# Fitting a minibinder to 5-formyltetrahydrofolate cyclo-ligase

This site on 5-formyltetrahydrofolate cyclo-ligase from Eubacteriales posed a problem of mixed chemistry. A helical stretch of alanines and proline lay beside hydrophobic strands, with polar and acidic loops nearby. A 63-residue helical binder had to cover the nonpolar surface while accommodating those charges.

Target sequence: MDSAKAALRRVMKARIAALDAAYDKAAGEGIVRRLTAHPAWAAADSVFCYVGRRGEIDTRPLLRAALEEGKTLAVPLCMGPGMMQARAVRSLEELAPAGPYGIPEPPAGAPEVPPQRLALCVLPCLAAAPDGTRLGYGGGYYDRFLPLACNAVKIALCRAVLLEPVLPRECHDVRADFVLTEGALYACKGGG

Starting binder: MKKKLSKKEQKEKIKKFVEKSYKESKEKGDSIKTFAKKIKKFLKKKGFSKKEGIIVMTLVYIQ

Predicted starting complex, target first:
């Protein structure tokens, strides 16, 4: 299973690197538009959302929308291998490149949002399936974090061309409740 | 100790309220934000799960 996932991650990273730039931009904008126009977004008083880096959907418009709408916005802060916390930010200007990967992170003093208080978690993936299975980057960050966010709806963002009918899943892998593409929102049975 | 609604009973009450509110909001031309605010108030007043409310709202909306 682990070697099958590793091989699939390599395939999906190559597909992502080969995406047409115009498609990639339009798909990311479409996903953001669909999410911010959705009642699930409107109802969420607190949102945990990753900061998209190269090869990922540009989530900055989602982050700005959360702040403009008065939601508590939390972003990941890496705490060590496979470990992260949700940290509240009040503006995107608070984010600075940090760590060996240069991922924008909140300042060291940003308050933690207890995971159980999060209403909506927005998840990255390399690929997703309509059943809520996600293929992540392999660090286990979300699989360790999401059980703590026990009250949050989990929505994975996936460009439609990266949606797979079936993905390998182990029993400890956490499924999303919904998978959102630029074309549709998939309700995932057994999500949790 | 007061008898607690089962998870199934909570889901059913949430579903009924969400369906009614969505129908009313569509008839009035309410924004999605107005509709979501109604649901949030209901969930808070009843002490019902926010997660279940958002899930049910999402399911009603995409139908």
């Amino acid at each position: 299973m682990d070697s099958a996932k590793a091989a699939l991650r390599r395939v999906m990273k190559a597909r992502i690197a080969a995406l047409d730039a115009a498609y990639d931009k339009a798909a990311g904008e479409g996903i953001v538009r669909r999410l911010t126009a959705h009642p699930a977004w409107a109802a969420a008083d607190s949102v945990f959302c990753y900061v998209g880096r190269r090869g990922e959907i540009d989530t900055r418009p989602l982050l700005r929308a959360a702040l403009e709408e008065g939601k508590t916005l939390a972003v990941p802060l890496c705490m060590g291998p496979g470990m992260m916390q949700a940290r509240a930010v009040r503006s995107l200007e608070e984010l600075a490149p940090a760590g060996p990967y240069g991922i924008p992170e909140p300042p060291a003093g940003a308050p933690e949002v207890p995971p159980q208080r999060l209403a909506l978690c927005v998840l990255p993936c390399l690929a997703a399936a309509p059943d809520g299975t996600r293929l992540g980057y392999g660090g286990g960050y979300y699989d360790r974090f999401l059980p703590l966010a026990c009250n949050a709806v989990k929505i994975a963002l996936c460009r439609a061309v990266l949606l797979e009918p079936v993905l390998p899943r182990e029993c400890h892998d956490v499924r999303a409740d919904f998978v959102l593409t630029e074309g549709a929102l998939y309700a995932c049975k057994g999500g949790g | 100790m007061k008898k607690k609604l089962s998870k199934k009973e909570q889901k059913e009450k949430i579903k009924k309220f969400v369906e009614k509110s969505y129908k009313e909001s569509k008839e009035k031309g309410d924004s999605i934000k107005t509709f979501a605010k109604k649901i949030k108030k209901f969930l808070k007043k009843k002490g019902f799960s926010k997660k279940e409310g958002i899930i049910v709202m999402t399911l009603v909306y995409i139908q």

All structures and outcomes here were computed, not measured. Each variant was built on the parent, meaning the best design at that point, and every substitution was in the binder.

## F35Y and L59A

In binder helix 2, F35 rested on target P39; in helix 3, L59 grazed target F178 and A187. Introducing F35Y and L59A was predicted to lower binding. Y35 had no persistent contact and A59 remained marginal, so losing the proline contact was a plausible cause.

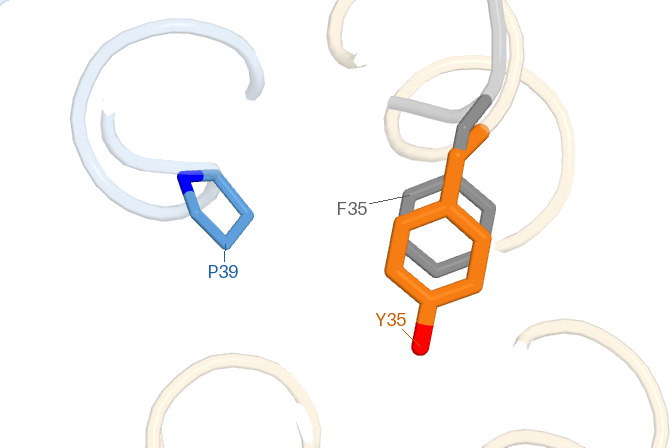
F35Y beside target P39, with the old side chain gray, the new one orange and target residues blue. These views use one predicted model apiece and draw its polar contacts as dashes; a bond that most other predictions lack is treated as absent in the text.

## I32V and K51R

I32 in helix 2 touched target P39, while K51 in helix 3 lay against target N151 and A152, near the like charge of K154. Modeled together, I32V and K51R appeared to enhance binding, and both were carried forward. V32 kept the proline contact. R51 added a hydrogen bond to the target's A152 backbone and a salt bridge to D177, and binder K50 paired with target D45. Either substitution could have contributed.

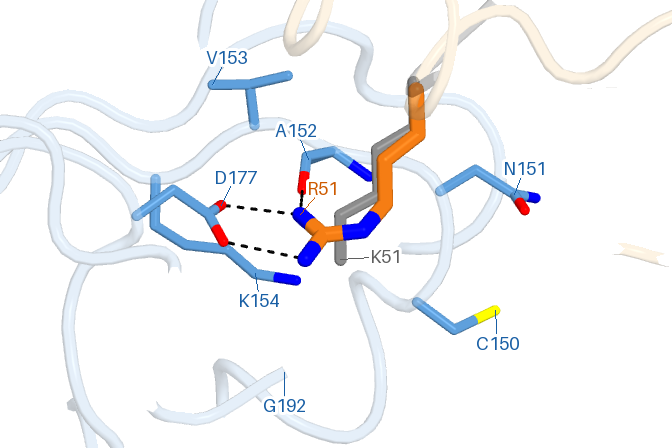
K51R near target N151, A152, K154 and D177.

## T58K and Y61F

In helix 3, T58 contacted target H38 and F178, and Y61 covered target H38 and P39. With T58K and Y61F, the binder's predicted hold loosened greatly. No reliable binding arrangement emerged. Burying a lysine charge beside an aromatic ring may have been costly, though its effect was not isolated.

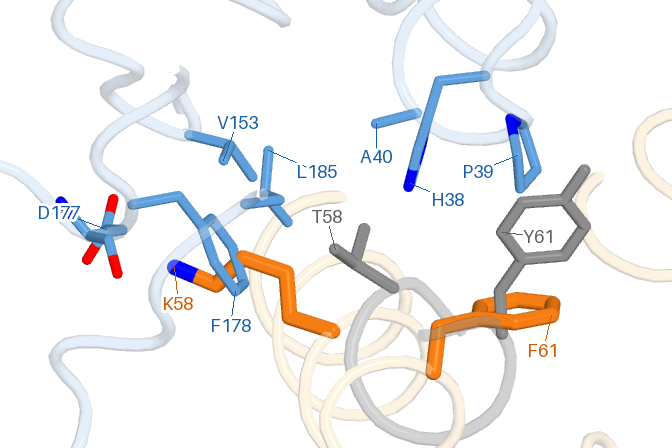
T58K and Y61F laid onto the parent's pose, near target H38, P39 and F178.

## V32I, K40R and T58I

V32 touched target P39, K40 in helix 2 met target A43 and paired with D45, and T58 lay against target H38 and F178. Following V32I, K40R and T58I, the modeled complex was much less stable. R40 lost the salt bridge, while I58 also reached target A40 and L185. Those extra contacts may have reflected crowding.

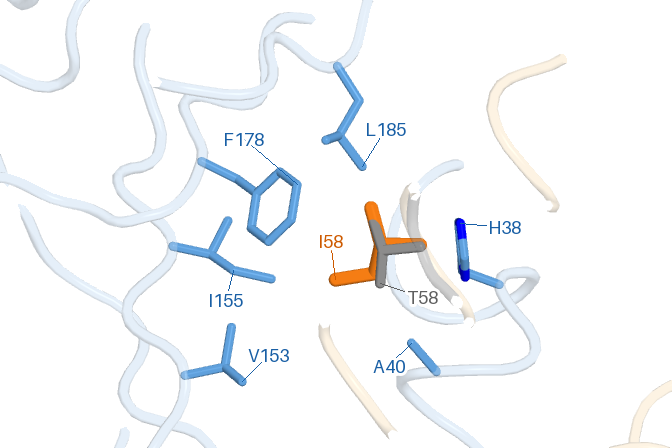
T58I among target H38, A40, F178 and L185.

## K40L, Y61F and I62W

K40 paired with target D45, Y61 covered target H38 and P39, and I62, late in helix 3, touched target L185. For K40L, Y61F and I62W, predicted binding deteriorated sharply relative to the parent. W62 spread across target R34, H38, L180 and L185, and both new aromatic residues made backbone hydrogen bonds to H38. L40 could not form the salt bridge, a loss that perhaps outweighed these gains.

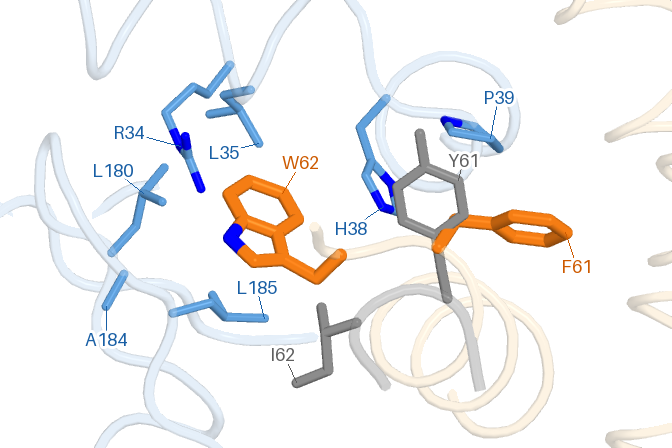
I62W and Y61F near target R34, H38, P39 and L185.

## Y22L, K50L and T58S

Y22 in helix 1 had no lasting target contact, K50 paired with target D45, and T58 met target H38 and F178. Introducing Y22L, K50L and T58S raised predicted binding, and all three entered the parent. S58 touched only F178, and neither leucine engaged the target. Binder A36 gained target P39, and K40 hydrogen-bonded to the target's A43 backbone, suggesting that helix 2 had settled more favorably.

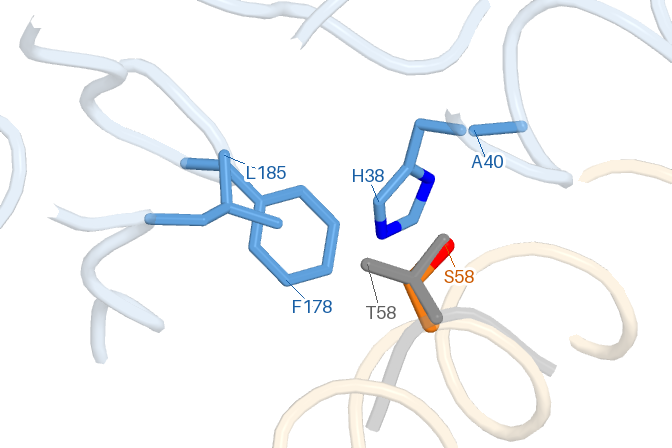
T58S beside target H38 and F178.

## S25A, V32I and R51K

S25 in helix 1 lay off the interface, V32 touched target P39, and R51 bonded to target A152 and D177. The modeled combination of S25A, V32I and R51K appeared to impair binding. K51 lost both polar links, and binder A36 left target P39. Either those losses or the extra bulk at position 32 could have mattered.

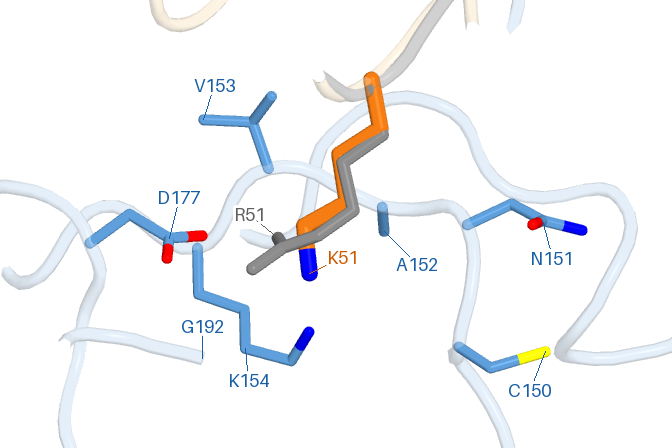
R51K near target A152, V153 and D177.

## R51K and S58T

R51 again started with its links to target A152 and D177, and S58 touched target F178. With R51K and S58T, the predicted hold was essentially unchanged, and the parent was retained. K51 lost both links, while T58 added target H38. Unless the substitutions offset each other, arginine was dispensable, which pointed toward V32I or S25A in the preceding variant.

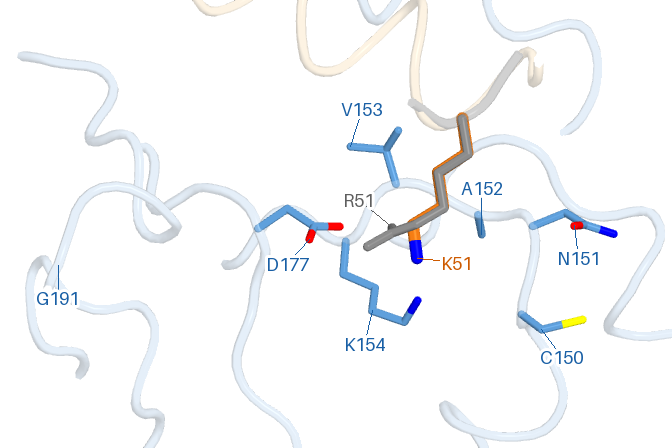
R51K beside target N151, A152 and D177.

## I54K and M57K

In helix 3, I54 nestled among target A40, A43 and V153, and M57 lay on target P39. Following I54K and M57K, the complex was predicted to be far less stable. The binder could not be placed reliably, probably because this nonpolar patch offered the lysines nothing in exchange for shedding water.

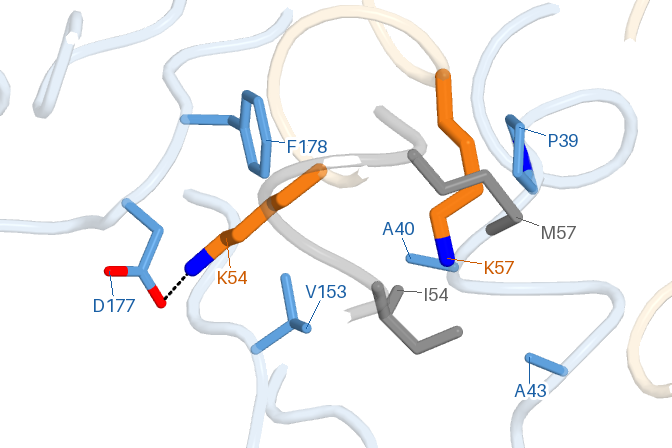
I54K and M57K with target P39, A40, A43 and V153.

## R51H, L59Q and Y61N

R51 bonded to target A152 and D177, L59 skimmed target F178 and A187, and Y61 covered target H38 and P39. For R51H, L59Q and Y61N, computed binding fell far below the parent's. H51 lost the polar links, Q59 leaned on F178, and N61 lost H38. Since position 51 had given up those links before without evident cost, the missing aromatic ring was a reasonable suspect.

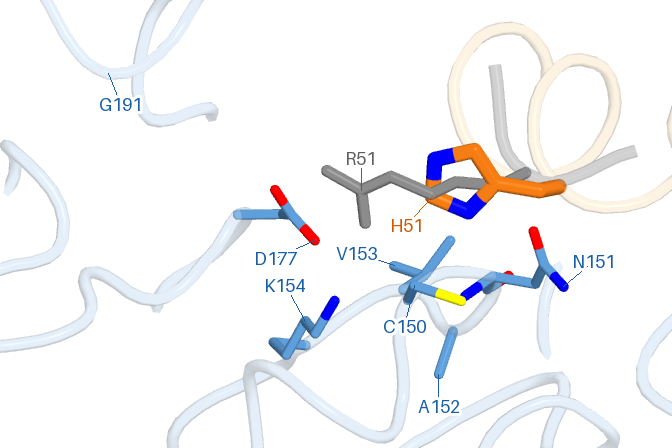
R51H near target N151, A152, V153 and D177.

## F35D and I55W

F35 rested on target P39, and I55 in helix 3 touched target D177 and F178. Introducing F35D and I55W greatly lowered predicted binding. D35 left the proline, W55 added target V153, and binder R51 lost target A152. Aspartate probably suited the nonpolar surface poorly, and tryptophan may have displaced its neighbors.

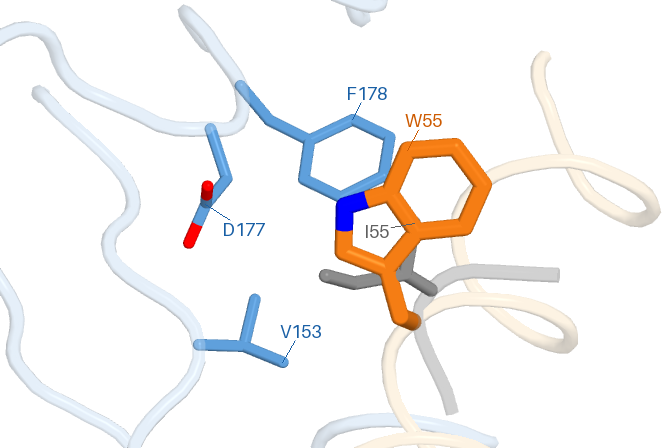
I55W against target V153, D177 and F178.

## M57F and S58N

M57 contacted target P39, and S58 contacted target F178. When modeled, M57F and S58N appeared to impair binding severely. N58 gained a hydrogen bond to target H38, but binder F35 lost target P39, and binder K40 and I54 no longer pressed against target A43. The larger side chains may have wedged the surfaces apart.

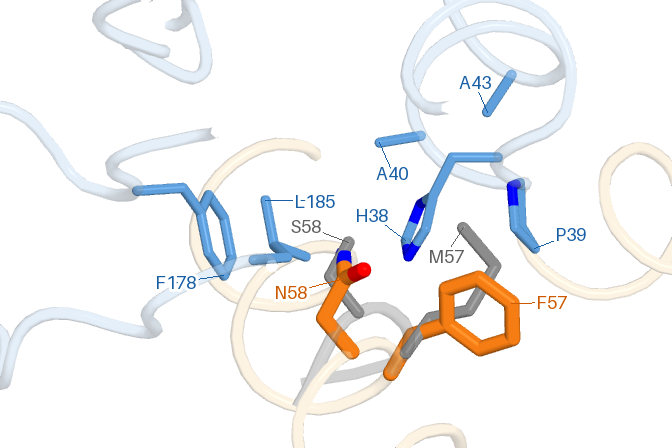
M57F and S58N near target H38, P39 and F178.

## K38E, I54L and Y61F

Binder K38 in helix 2 made no regular contact, I54 met target A40, A43 and V153, and Y61 covered target H38 and P39. With K38E, I54L and Y61F, the predicted hold loosened. F61 kept its partners, whereas L54 lost target A40. Isoleucine's branching may have fitted better, although the charge reversal and the missing hydroxyl remained possible causes.

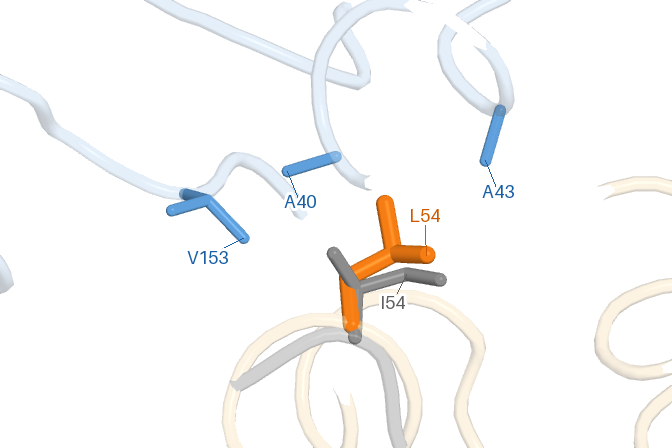
I54L among target A40, A43 and V153.

## V32F, F35E and Y61T

V32, F35 and Y61 all bordered target P39, with Y61 also reaching target H38. Following V32F, F35E and Y61T, the computed complex was much less stable. F32 and T61 still touched the proline, but E35 and binder A36 did not, and T61 fell short of H38. A new ring at position 32 apparently could not replace the two removed.

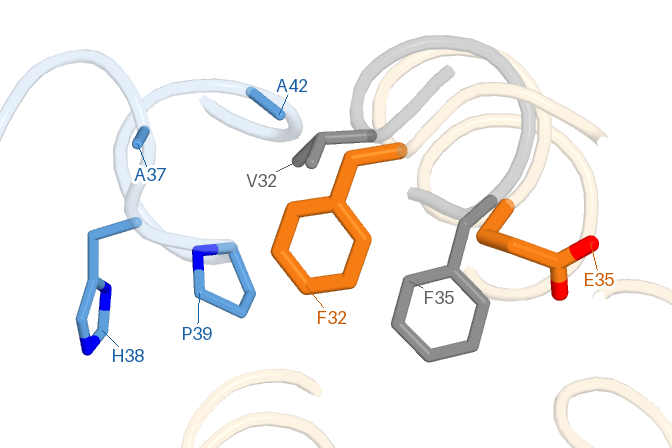
V32F and F35E around target P39.

## V32L and F35R

V32 and F35 both lay against target P39. For V32L and F35R, predicted binding deteriorated relative to the parent. L32 added target A37 and A42, but R35 found no stable partner, and binder Y61 lost target H38. A positive charge at position 35 seemed unable to stand in for the phenyl ring.

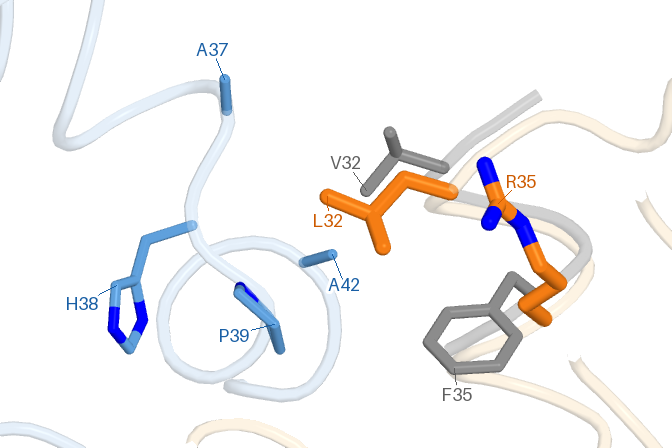
V32L and F35R near target A37, P39 and A42.

## S21A and I62D

S21 in helix 1 had no sustained target contact, and I62 touched target L185. Introducing S21A and I62D was predicted to raise binding, and both were carried forward. D62 kept L185 while settling against target H38 and hydrogen-bonding to it. Carboxylate is a good partner for histidine, but A21 might also have helped by stabilizing its helix.

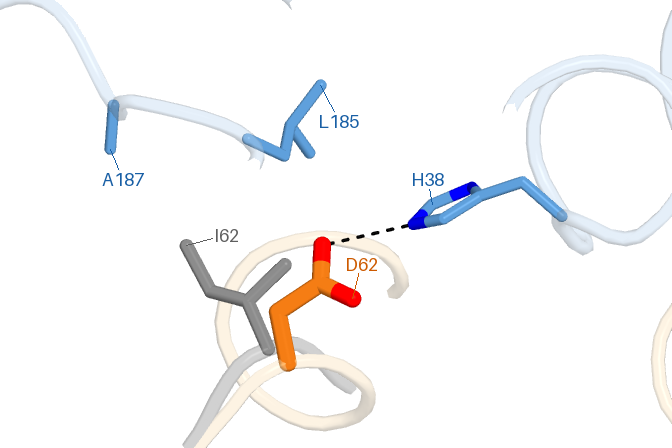
I62D beside target H38, L185 and A187.

## A36L and K40M

A36 in helix 2 faced target A42 and A43, while K40 bonded to the target's A43 backbone and D45. Modeled together, A36L and K40M appeared to weaken binding greatly. L36 kept both alanine contacts, but M40 lost both polar links, and binder F35 left target P39. The lost charge, the added bulk or both were likely responsible.

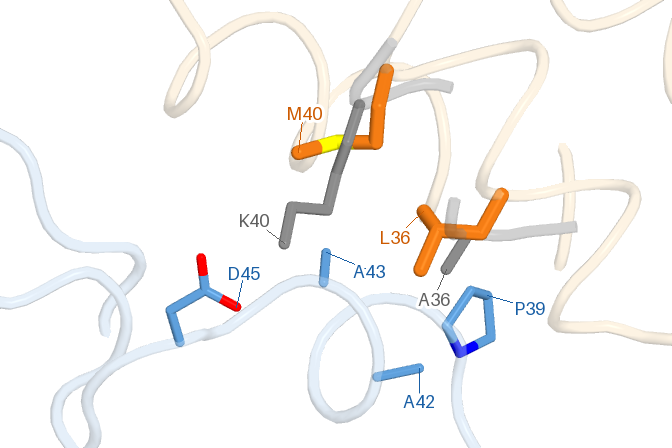
A36L and K40M near target A42, A43 and D45.

## F35V and I55M

F35 rested on target P39, and I55 on target F178. With F35V and I55M, the modeled hold loosened. M55 also reached target V153 and D177, but V35 only brushed the proline, and binder K40 lost its hydrogen bond to target A43. Valine was probably too short to replace the ring.

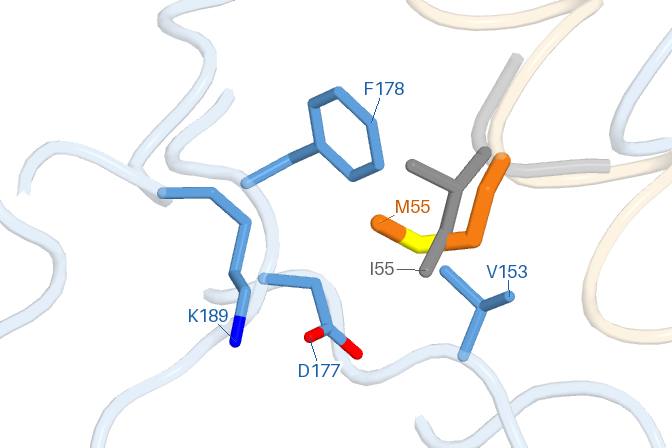
I55M beside target V153, D177 and F178.

## What the predictions favored

The best design carried S21A, Y22L, I32V, K50L, K51R, T58S and I62D. It was predicted to bind far better than the starting binder, with a confidently modeled interface.

Final binder: MKKKLSKKEQKEKIKKFVEKALKESKEKGDSVKTFAKKIKKFLKKKGFSLREGIIVMSLVYDQ

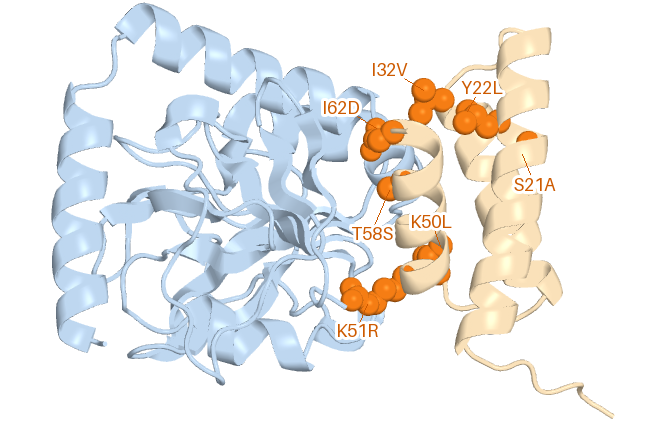
The whole final complex, with the target pale blue, the binder pale orange and side chains that differ from the start as orange spheres.

Because substitutions always came in groups, preferences at single positions remained inferences. The predictions favored a largely nonpolar collar of binder V32, F35, M57 and Y61 around target P39. Beside it, I54 fitted against target A40, A43 and V153, and I55 against target F178. Small side chains suited the close approaches: alanine at binder position 36, and serine or perhaps threonine at 58.

Around this core, the predictions favored polar partners: binder K40 for target A43 and D45, D62 for target H38, and R51 for target A152 and D177, although lysine at 51 was tolerated in one combination. They disfavored variants that put lysine at binder positions 54, 57 or 58, enlarged position 36, went beyond threonine's size at 58, or replaced F35, K40 or Y61, even when new contacts formed elsewhere.